Designing a minibinder against a TIGR01244 family protein

Target, a TIGR01244 family protein from Betaproteobacteria: MSVSIISHNSDFGTTGQIFQEDIPEIVAAGYQTVIDNRPDFEGGLDQPQHTDIEEAVKSAGLTFAYLPVISGQITLAQVQQMAELLDTLPKPILAFCRSGARSTNLYQLALQLG

Starting binder: QNIERIFEEILRRLRRRLRGVDPRTADRILRIFFRAERALQQYREIFPDIDADEWENAYRVLEEILLQRIERARRQ

Here is the predicted structure of the unmutated complex.
């Protein structure tokens, strides 16, 4: 229970940085997809690379997508990409970055495209 | 304070671009703006340590989205 998930609704939640050992808790919470919004190397050597997270997520039977956004530099194109992922990937979806704030902003902005 | 000024600037720009737009459409766009403002405000309370630049970035992307909706509405 090291994962602090903010559930925005039945289809979408956000959290801060996750680690491979957090995946069983994410599965138990019912998530079908993990979206990684945190660029590799942002947190240095202590941050897992997205490929290590992807491997753990897929090994647990979940879907994974990597959509990195730099803090303070979310673009409309990235919001459009997020909207496509939210529309097409299995729900519920858990998105994460360092704290969850970028993932939350991406989600809220993506909702405004529809 | 800085965020309040950003909202006021965005609202002023949106109102200028909404001149001549069908009143129902203009009302819908403004409702989207205020609803999104409330949601972002709630998230600022959840994430008090996040850099102001990140919140400003989110609000300016929201403005970009709404300006595109206004342009689409003007073309019908």
């Amino acid at each position: 229970m090291s994962v602090s998930i903010i559930s925005h609704n039945s289809d979408f939640g956000t959290t801060g940085q996750i680690f491979q050992e957090d995946i069983p808790e994410i599965v138990a919470a019912g998530y079908q997809t993990v979206i990684d919004n945190r660029p590799d190397f942002e947190g240095g050597l202590d941050q897992p690379q997205h490929t290590d997270i992807e491997e753990a997520v897929k090994s647990a039977g979940l879907t994974f997508a990597y959509l990195p956004v730099i803090s303070g530099q979310i673009t409309l194109a990235q919001v459009q990409q997020m909207a496509e992922l939210l529309d097409t990937l299995p729900k519920p979806i858990l998105a994460f970055c360092r704290s969850g704030a970028r993932s939350t902003n991406l989600y809220q902005l993506a909702l405004q495209l529809g | 304070q800085n965020i309040e000024r950003i909202f006021e600037e965005i609202l002023r720009r949106l109102r200028r671009r909404l001149r001549g737009v069908d009143p129902r459409t203009a009302d819908r766009i403004l409702r989207i703006f205020f609803r999104a403002e409330r949601a972002l405000q709630q998230y600022r309370e959840i994430f008090p340590d996040i850099d102001a630049d990140e919140w400003e970035n989110a609000y300016r992307v929201l403005e970009e989205i709404l300006l595109q909706r206004i342009e689409r509405a003007r073309r019908q």

Every structure and outcome here is a computed prediction, not a laboratory measurement.

Problem 1. The reference, meaning the best design so far, is the starting binder. Would histidine in place of its Phe47 improve predicted binding?

Solution. No, it is a setback. In a binder loop, Phe47 rests against target Ile6, Gly100, Ala101 and Thr104. Histidine keeps only Ile6, suggesting that its smaller, more polar ring covers this patch poorly.

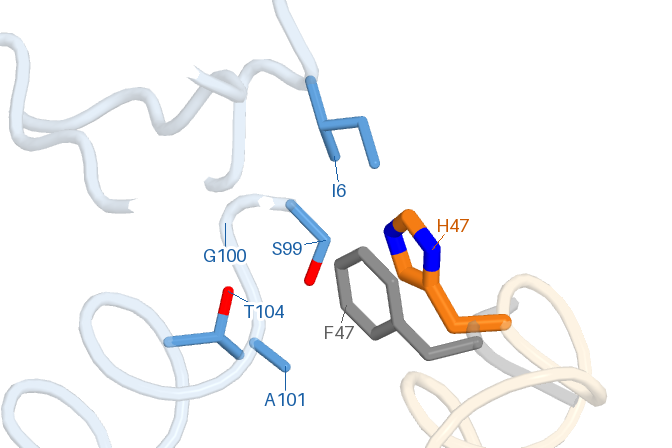
Histidine (orange) in place of Phe47 (gray), with target residues including Ile6, Gly100, Ala101 and Thr104 in blue. Here and below, any dashes link polar atoms that lie close in one sampled model; some don't hold up in repeat predictions, and the text doesn't count them.

Problem 2. Can I order tyrosine in place of Arg69 without expecting to lose binding?

Solution. Yes, predicted binding holds steady, and the reference stays. From binder helix 3, arginine hydrogen-bonds to the backbone of target Gln112. Tyrosine keeps that bond, leans on Gln112 and also bonds to the target's Leu113 backbone, for no clear benefit.

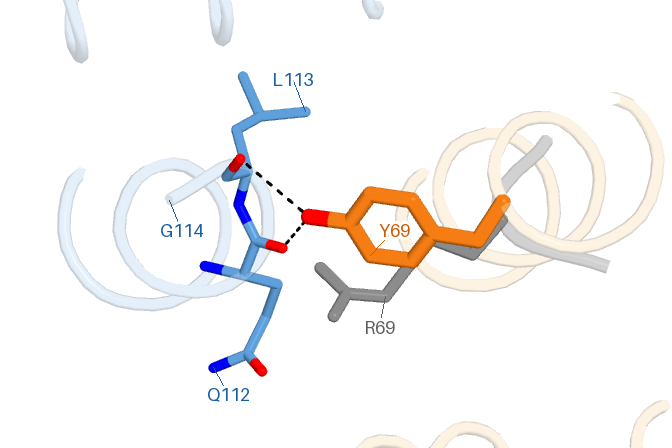
Tyrosine in place of Arg69, near target Gln112, Leu113 and Gly114.

Problem 3. Does tyrosine in place of Phe47 bring stronger predicted binding?

Solution. No, it matches the reference. The ring loses target Ile6 but still covers Gly100 and Ala101, and now hydrogen-bonds to Thr104. Read alongside the histidine round, this suggests that the patch around Ala101 matters more than Ile6.

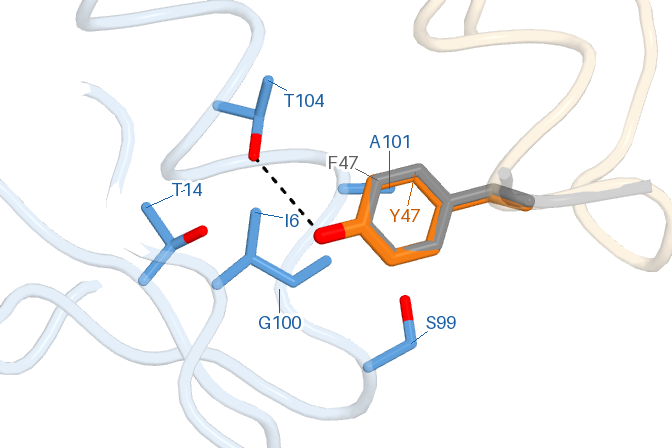
Tyrosine in place of Phe47, near target Ile6, Gly100, Ala101 and Thr104.

Problem 4. Would asparagine in place of Ala58 improve our design?

Solution. No, a setback is predicted. Either residue meets target Asn105 from helix 3, but binder Trp55 now loses its own contact with Asn105. The larger, polar side chain may disturb a close fit.

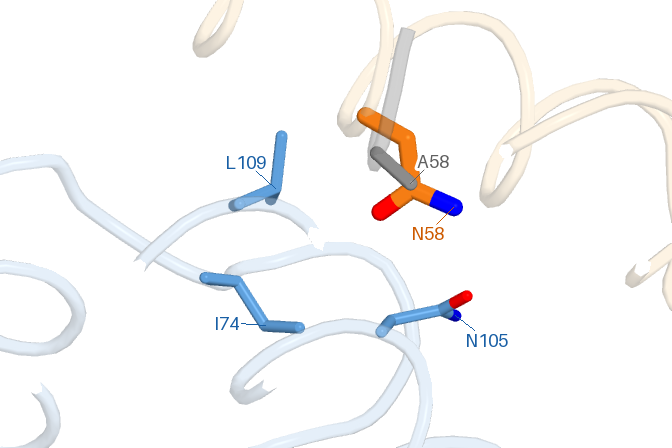
Asparagine in place of Ala58, near target Ile74, Asn105 and Leu109.

Problem 5. Can I order tryptophan in place of Val61 and expect to keep binding?

Solution. No, predicted binding drops sharply. Valine, midway along helix 3, makes a hydrophobic contact with target Leu109. The variant cannot be placed reliably on the target, plausibly because the bulky indole has no room.

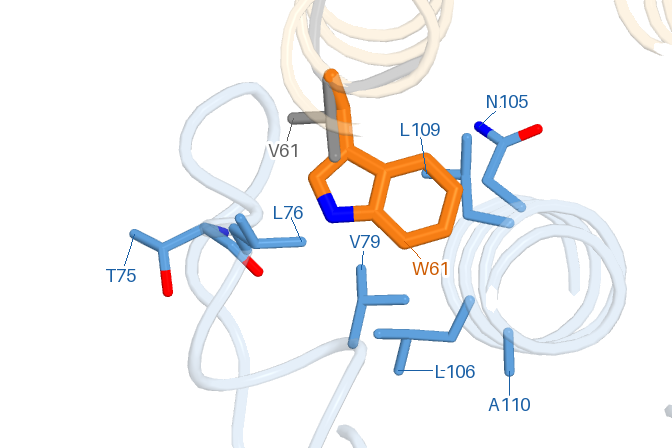
Tryptophan in place of Val61, overlaid on the reference pose near target Thr75, Leu76 and Leu109.

Problem 6. Does tyrosine in place of Glu54 strengthen predicted binding?

Solution. No, it weakens greatly. In helix 3, glutamate hydrogen-bonds to target Ser71. Tyrosine gives that up to lie against target Gly72, Ala101, Arg102 and Asn105, bonding to Asn105 and the Ala101 and Arg102 backbones. The new contacts apparently cannot make up for losing the Ser71 bond or the negative charge.

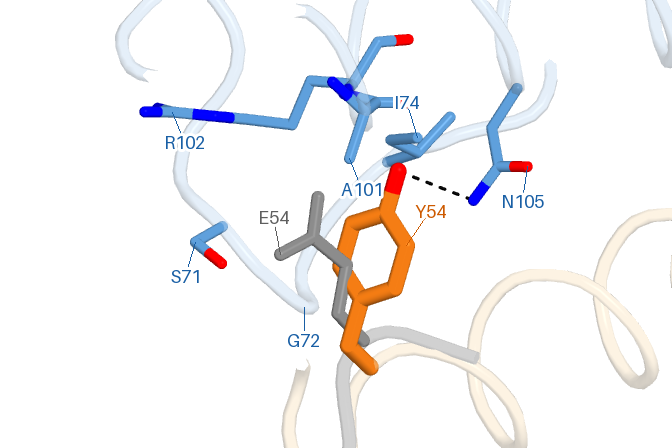
Tyrosine in place of Glu54, near target Ser71, Ala101, Arg102 and Asn105.

Problem 7. Would serine in place of Tyr43 give us a better design?

Solution. Yes, an improvement is predicted, and this becomes the reference. From binder helix 2, tyrosine contacts target His8, Thr104 and Gln108, hydrogen-bonding to His8 and Gln108. Serine only grazes target Thr104 and Asn105. The contacts do not explain the gain, though less bulk may let the helix settle better.

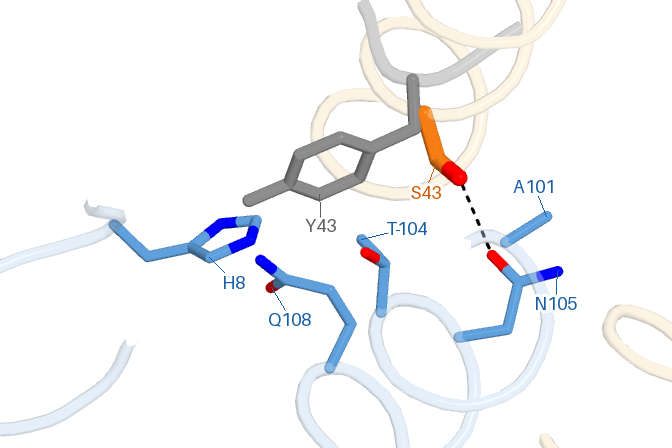
Serine in place of Tyr43, near target His8, Thr104, Asn105 and Gln108.

Problem 8. Can I order glutamate in place of Leu40 without a predicted loss?

Solution. No, binding is expected to drop. This helix 2 leucine brushes target Asn105, Gln108 and Leu109, whereas glutamate finds no lasting partner. Binder Ala36 and Ala39 also lose target Gln112 and Gln108, respectively, although binder Leu62 gains target Leu109. A charge at this hydrophobic position may shift the helix.

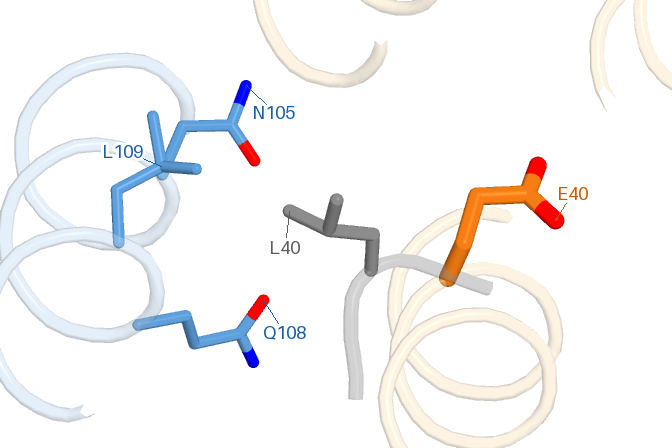
Glutamate in place of Leu40, near target Asn105, Gln108 and Leu109.

Problem 9. Does isoleucine in place of Ala39 bring stronger modelled binding?

Solution. No, it weakens. Both residues sit against target Gln108 from helix 2, so the contacts leave the loss unexplained. A branched side chain may fit the space, or the helix, less well.

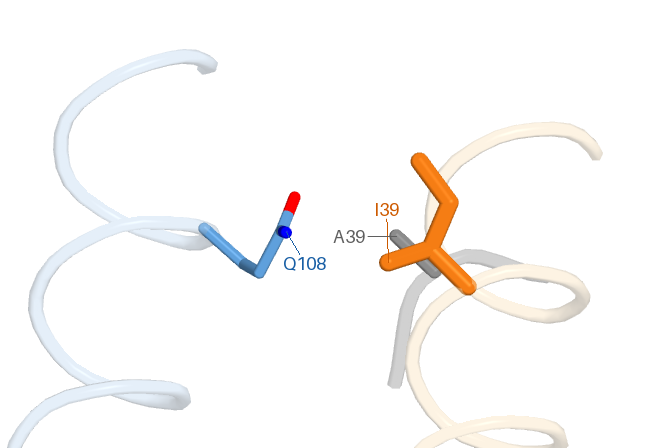
Isoleucine in place of Ala39, beside target Gln108.

Problem 10. Would lysine in place of Arg69 improve on the reference?

Solution. Yes, predicted binding improves, and Lys69 joins Ser43 in the reference. Both positively charged side chains hydrogen-bond to the backbone of target Gln112 and Gly114, at the chain's end. Binder Ala58 loses contact with target Asn105, and nothing in the contacts clearly accounts for the gain.

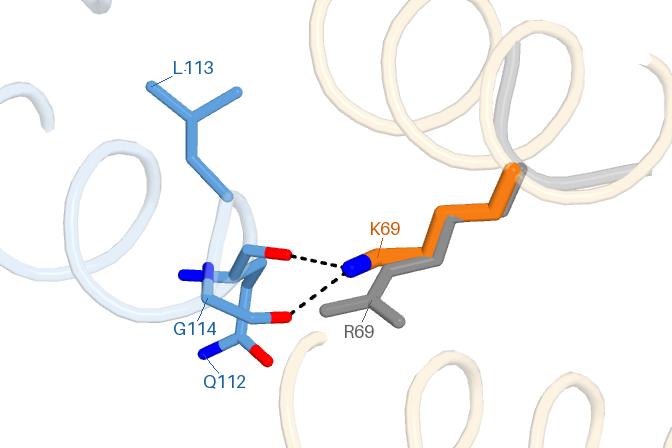
Lysine in place of Arg69, near target Gln112, Leu113 and Gly114.

Problem 11. Can I order asparagine in place of Arg60 without expecting weaker binding?

Solution. Yes, predicted binding holds steady. Neither residue at this helix 3 position keeps in contact with the target, which probably explains the tolerance. The reference keeps arginine.

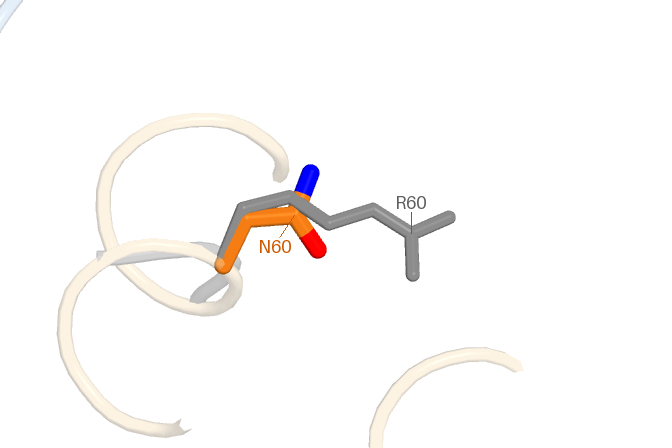
Asparagine in place of Arg60, with no target residue close enough to draw.

Problem 12. Does phenylalanine in place of Trp55 strengthen computed binding?

Solution. No, it matches the reference. Either ring rests on target Asn105 from helix 3, so the smaller one seems sufficient. Binder Ser43 gains a hydrogen bond to Asn105 and binder Ala58 touches it again, while binder Glu54 loses target Gly72.

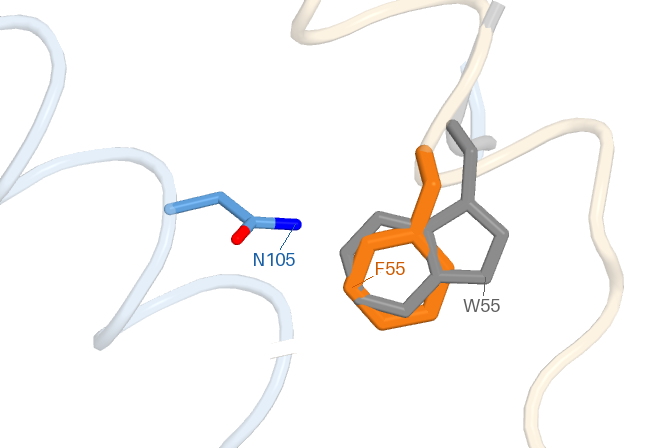
Phenylalanine in place of Trp55, beside target Asn105.

Problem 13. Would asparagine in place of Gln68 improve our design?

Solution. No, the prediction is a lateral change. Glutamine in helix 3 skims target Leu76 and Gln80, and the shorter amide skims only Leu76. Such light contacts probably contribute little.

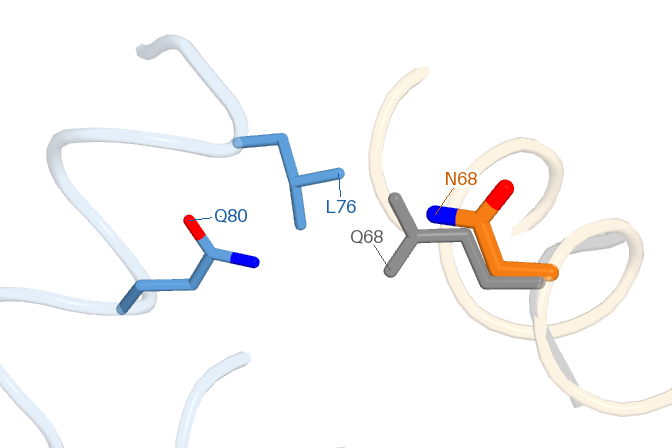
Asparagine in place of Gln68, near target Leu76 and Gln80.

Problem 14. Can I order leucine in place of Asn57 and expect binding to hold?

Solution. No, predicted binding falls steeply. From helix 3, asparagine nestles against the target loop of Gly72, Gln73 and Ile74, hydrogen-bonding to the Gln73 and Ile74 backbone. Leucine touches the same residues, but its side chain cannot form those bonds, which is the likely cause.

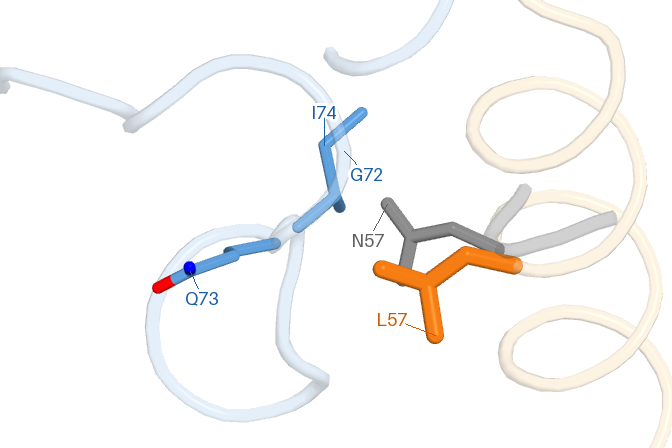
Leucine in place of Asn57, near target Gly72, Gln73 and Ile74.

Problem 15. Does glycine in place of Ala36 bring stronger predicted binding?

Solution. Yes, it does, and Gly36 enters the reference. Alanine in helix 2 presses on target Gln112, which glycine hardly reaches. Reduced contact does not itself explain the gain, and glycine usually destabilizes helices, but removing the methyl group may ease the fit.

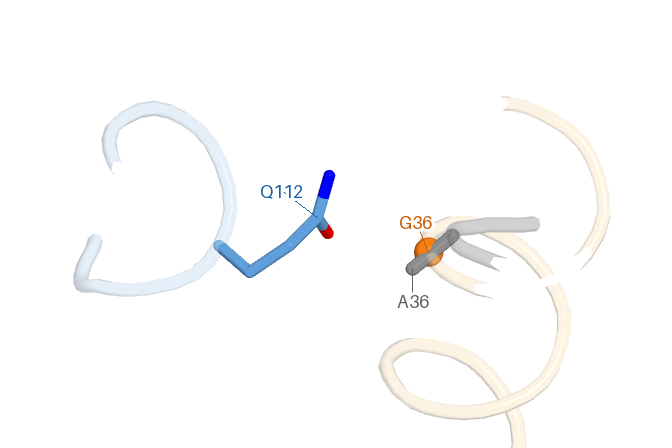
Glycine in place of Ala36, beside target Gln112.

Problem 16. Would leucine in place of Lys69 improve on the reference?

Solution. No, a setback is predicted. Lysine now hydrogen-bonds to the backbone of target Gln112, Leu113 and Gly114, while leucine makes no persistent contact. Arginine, tyrosine and lysine can all donate hydrogen bonds, which appears to be what this position needs.

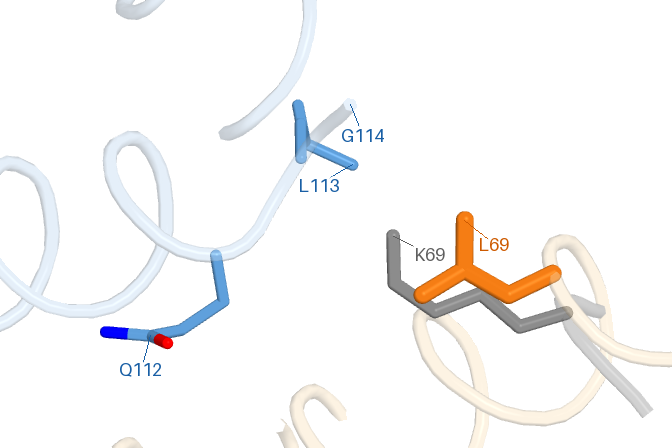
Leucine in place of Lys69, near target Gln112, Leu113 and Gly114.

Problem 17. With Gly36 in the binder, can I order phenylalanine in place of Trp55 without a predicted loss?

Solution. Yes, binding is expected to hold steady. Again the smaller ring preserves contact with target Asn105, and binder Ser43 gains a hydrogen bond to that residue. The reference retains tryptophan.

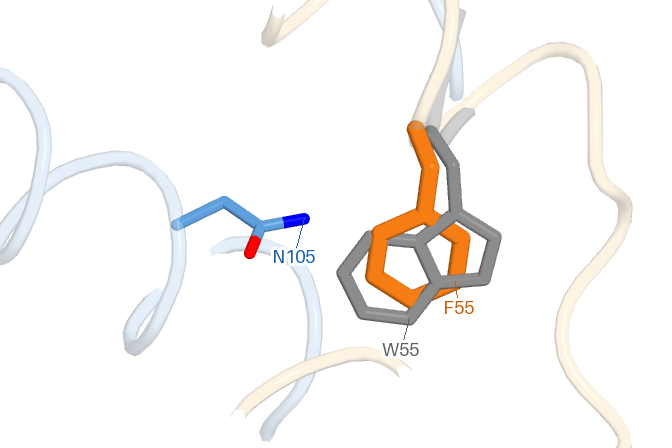
Phenylalanine in place of Trp55, next to target Asn105.

Problem 18. Does glutamine in place of Glu64 strengthen modelled binding?

Solution. No, it matches the reference. Glutamate in helix 3 lies against target Leu76, and glutamine touches it more lightly. A leucine side chain offers no charged partner, so the charge is probably dispensable.

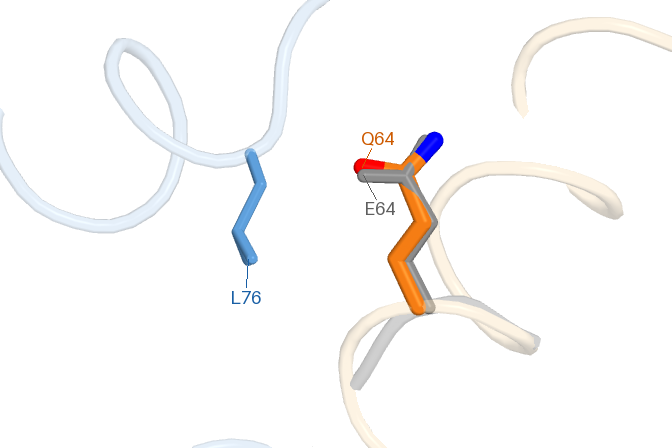
Glutamine in place of Glu64, beside target Leu76.

Problem 19. Would tryptophan in place of Ile50 give us a better design?

Solution. No, a lateral change is predicted, and the reference stays. This loop isoleucine contacts target Ala101. Tryptophan also reaches target Arg102 and Asn105, and binder Ser43 bonds to Asn105. There seems to be room for bulk here, but no reward.

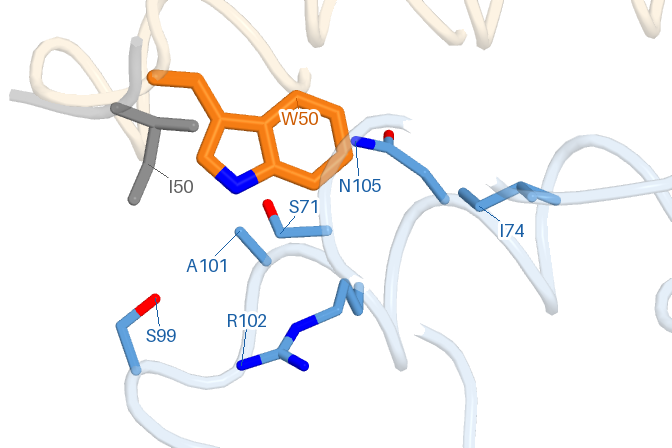
Tryptophan in place of Ile50, near target Ala101, Arg102 and Asn105.

The best design carries three substitutions: glycine in place of Ala36, serine in place of Tyr43 and lysine in place of Arg69. It is predicted to be far better than the start, with a confidently modelled interface.

Final binder: QNIERIFEEILRRLRRRLRGVDPRTADRILRIFFRGERALQQSREIFPDIDADEWENAYRVLEEILLQKIERARRQ

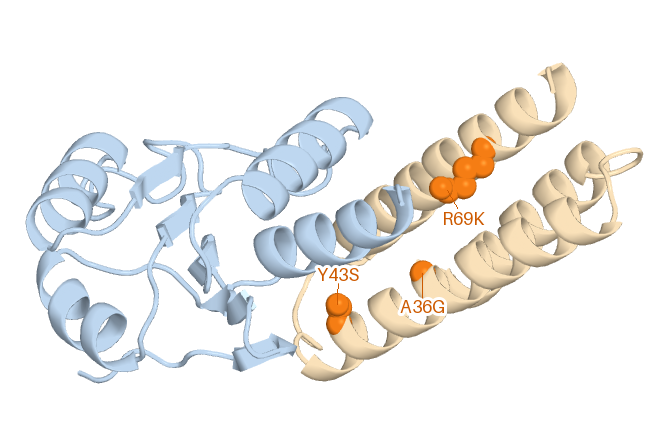
The final complex, with the target pale blue, the binder pale orange and the substitutions at binder positions 36, 43 and 69 as orange spheres.

Against this target, the predictions favor well-placed hydrogen bonds along binder helix 3. That means asparagine at 57 for the target's Gln73 and Ile74 backbone, glutamate at 54 for target Ser71, and a donor at 69, preferably lysine, for the target's terminal backbone. Between them, binder Val61 and Ile65 supply hydrophobic contacts around target Leu109, although Ile65 is not varied in any round. At binder position 47, phenylalanine or tyrosine suits the patch of target Gly100, Ala101 and Thr104.

The predictions also favor small residues at binder positions 36, 39, 43 and 58, and tolerate the substitutions tried at 50, 55, 60, 64 and 68. They argue against glutamate at 40, histidine at 47, large rings at 54 or 61, and leucine at the hydrogen-bonding positions 57 and 69. Added contact alone is a poor guide to predicted binding.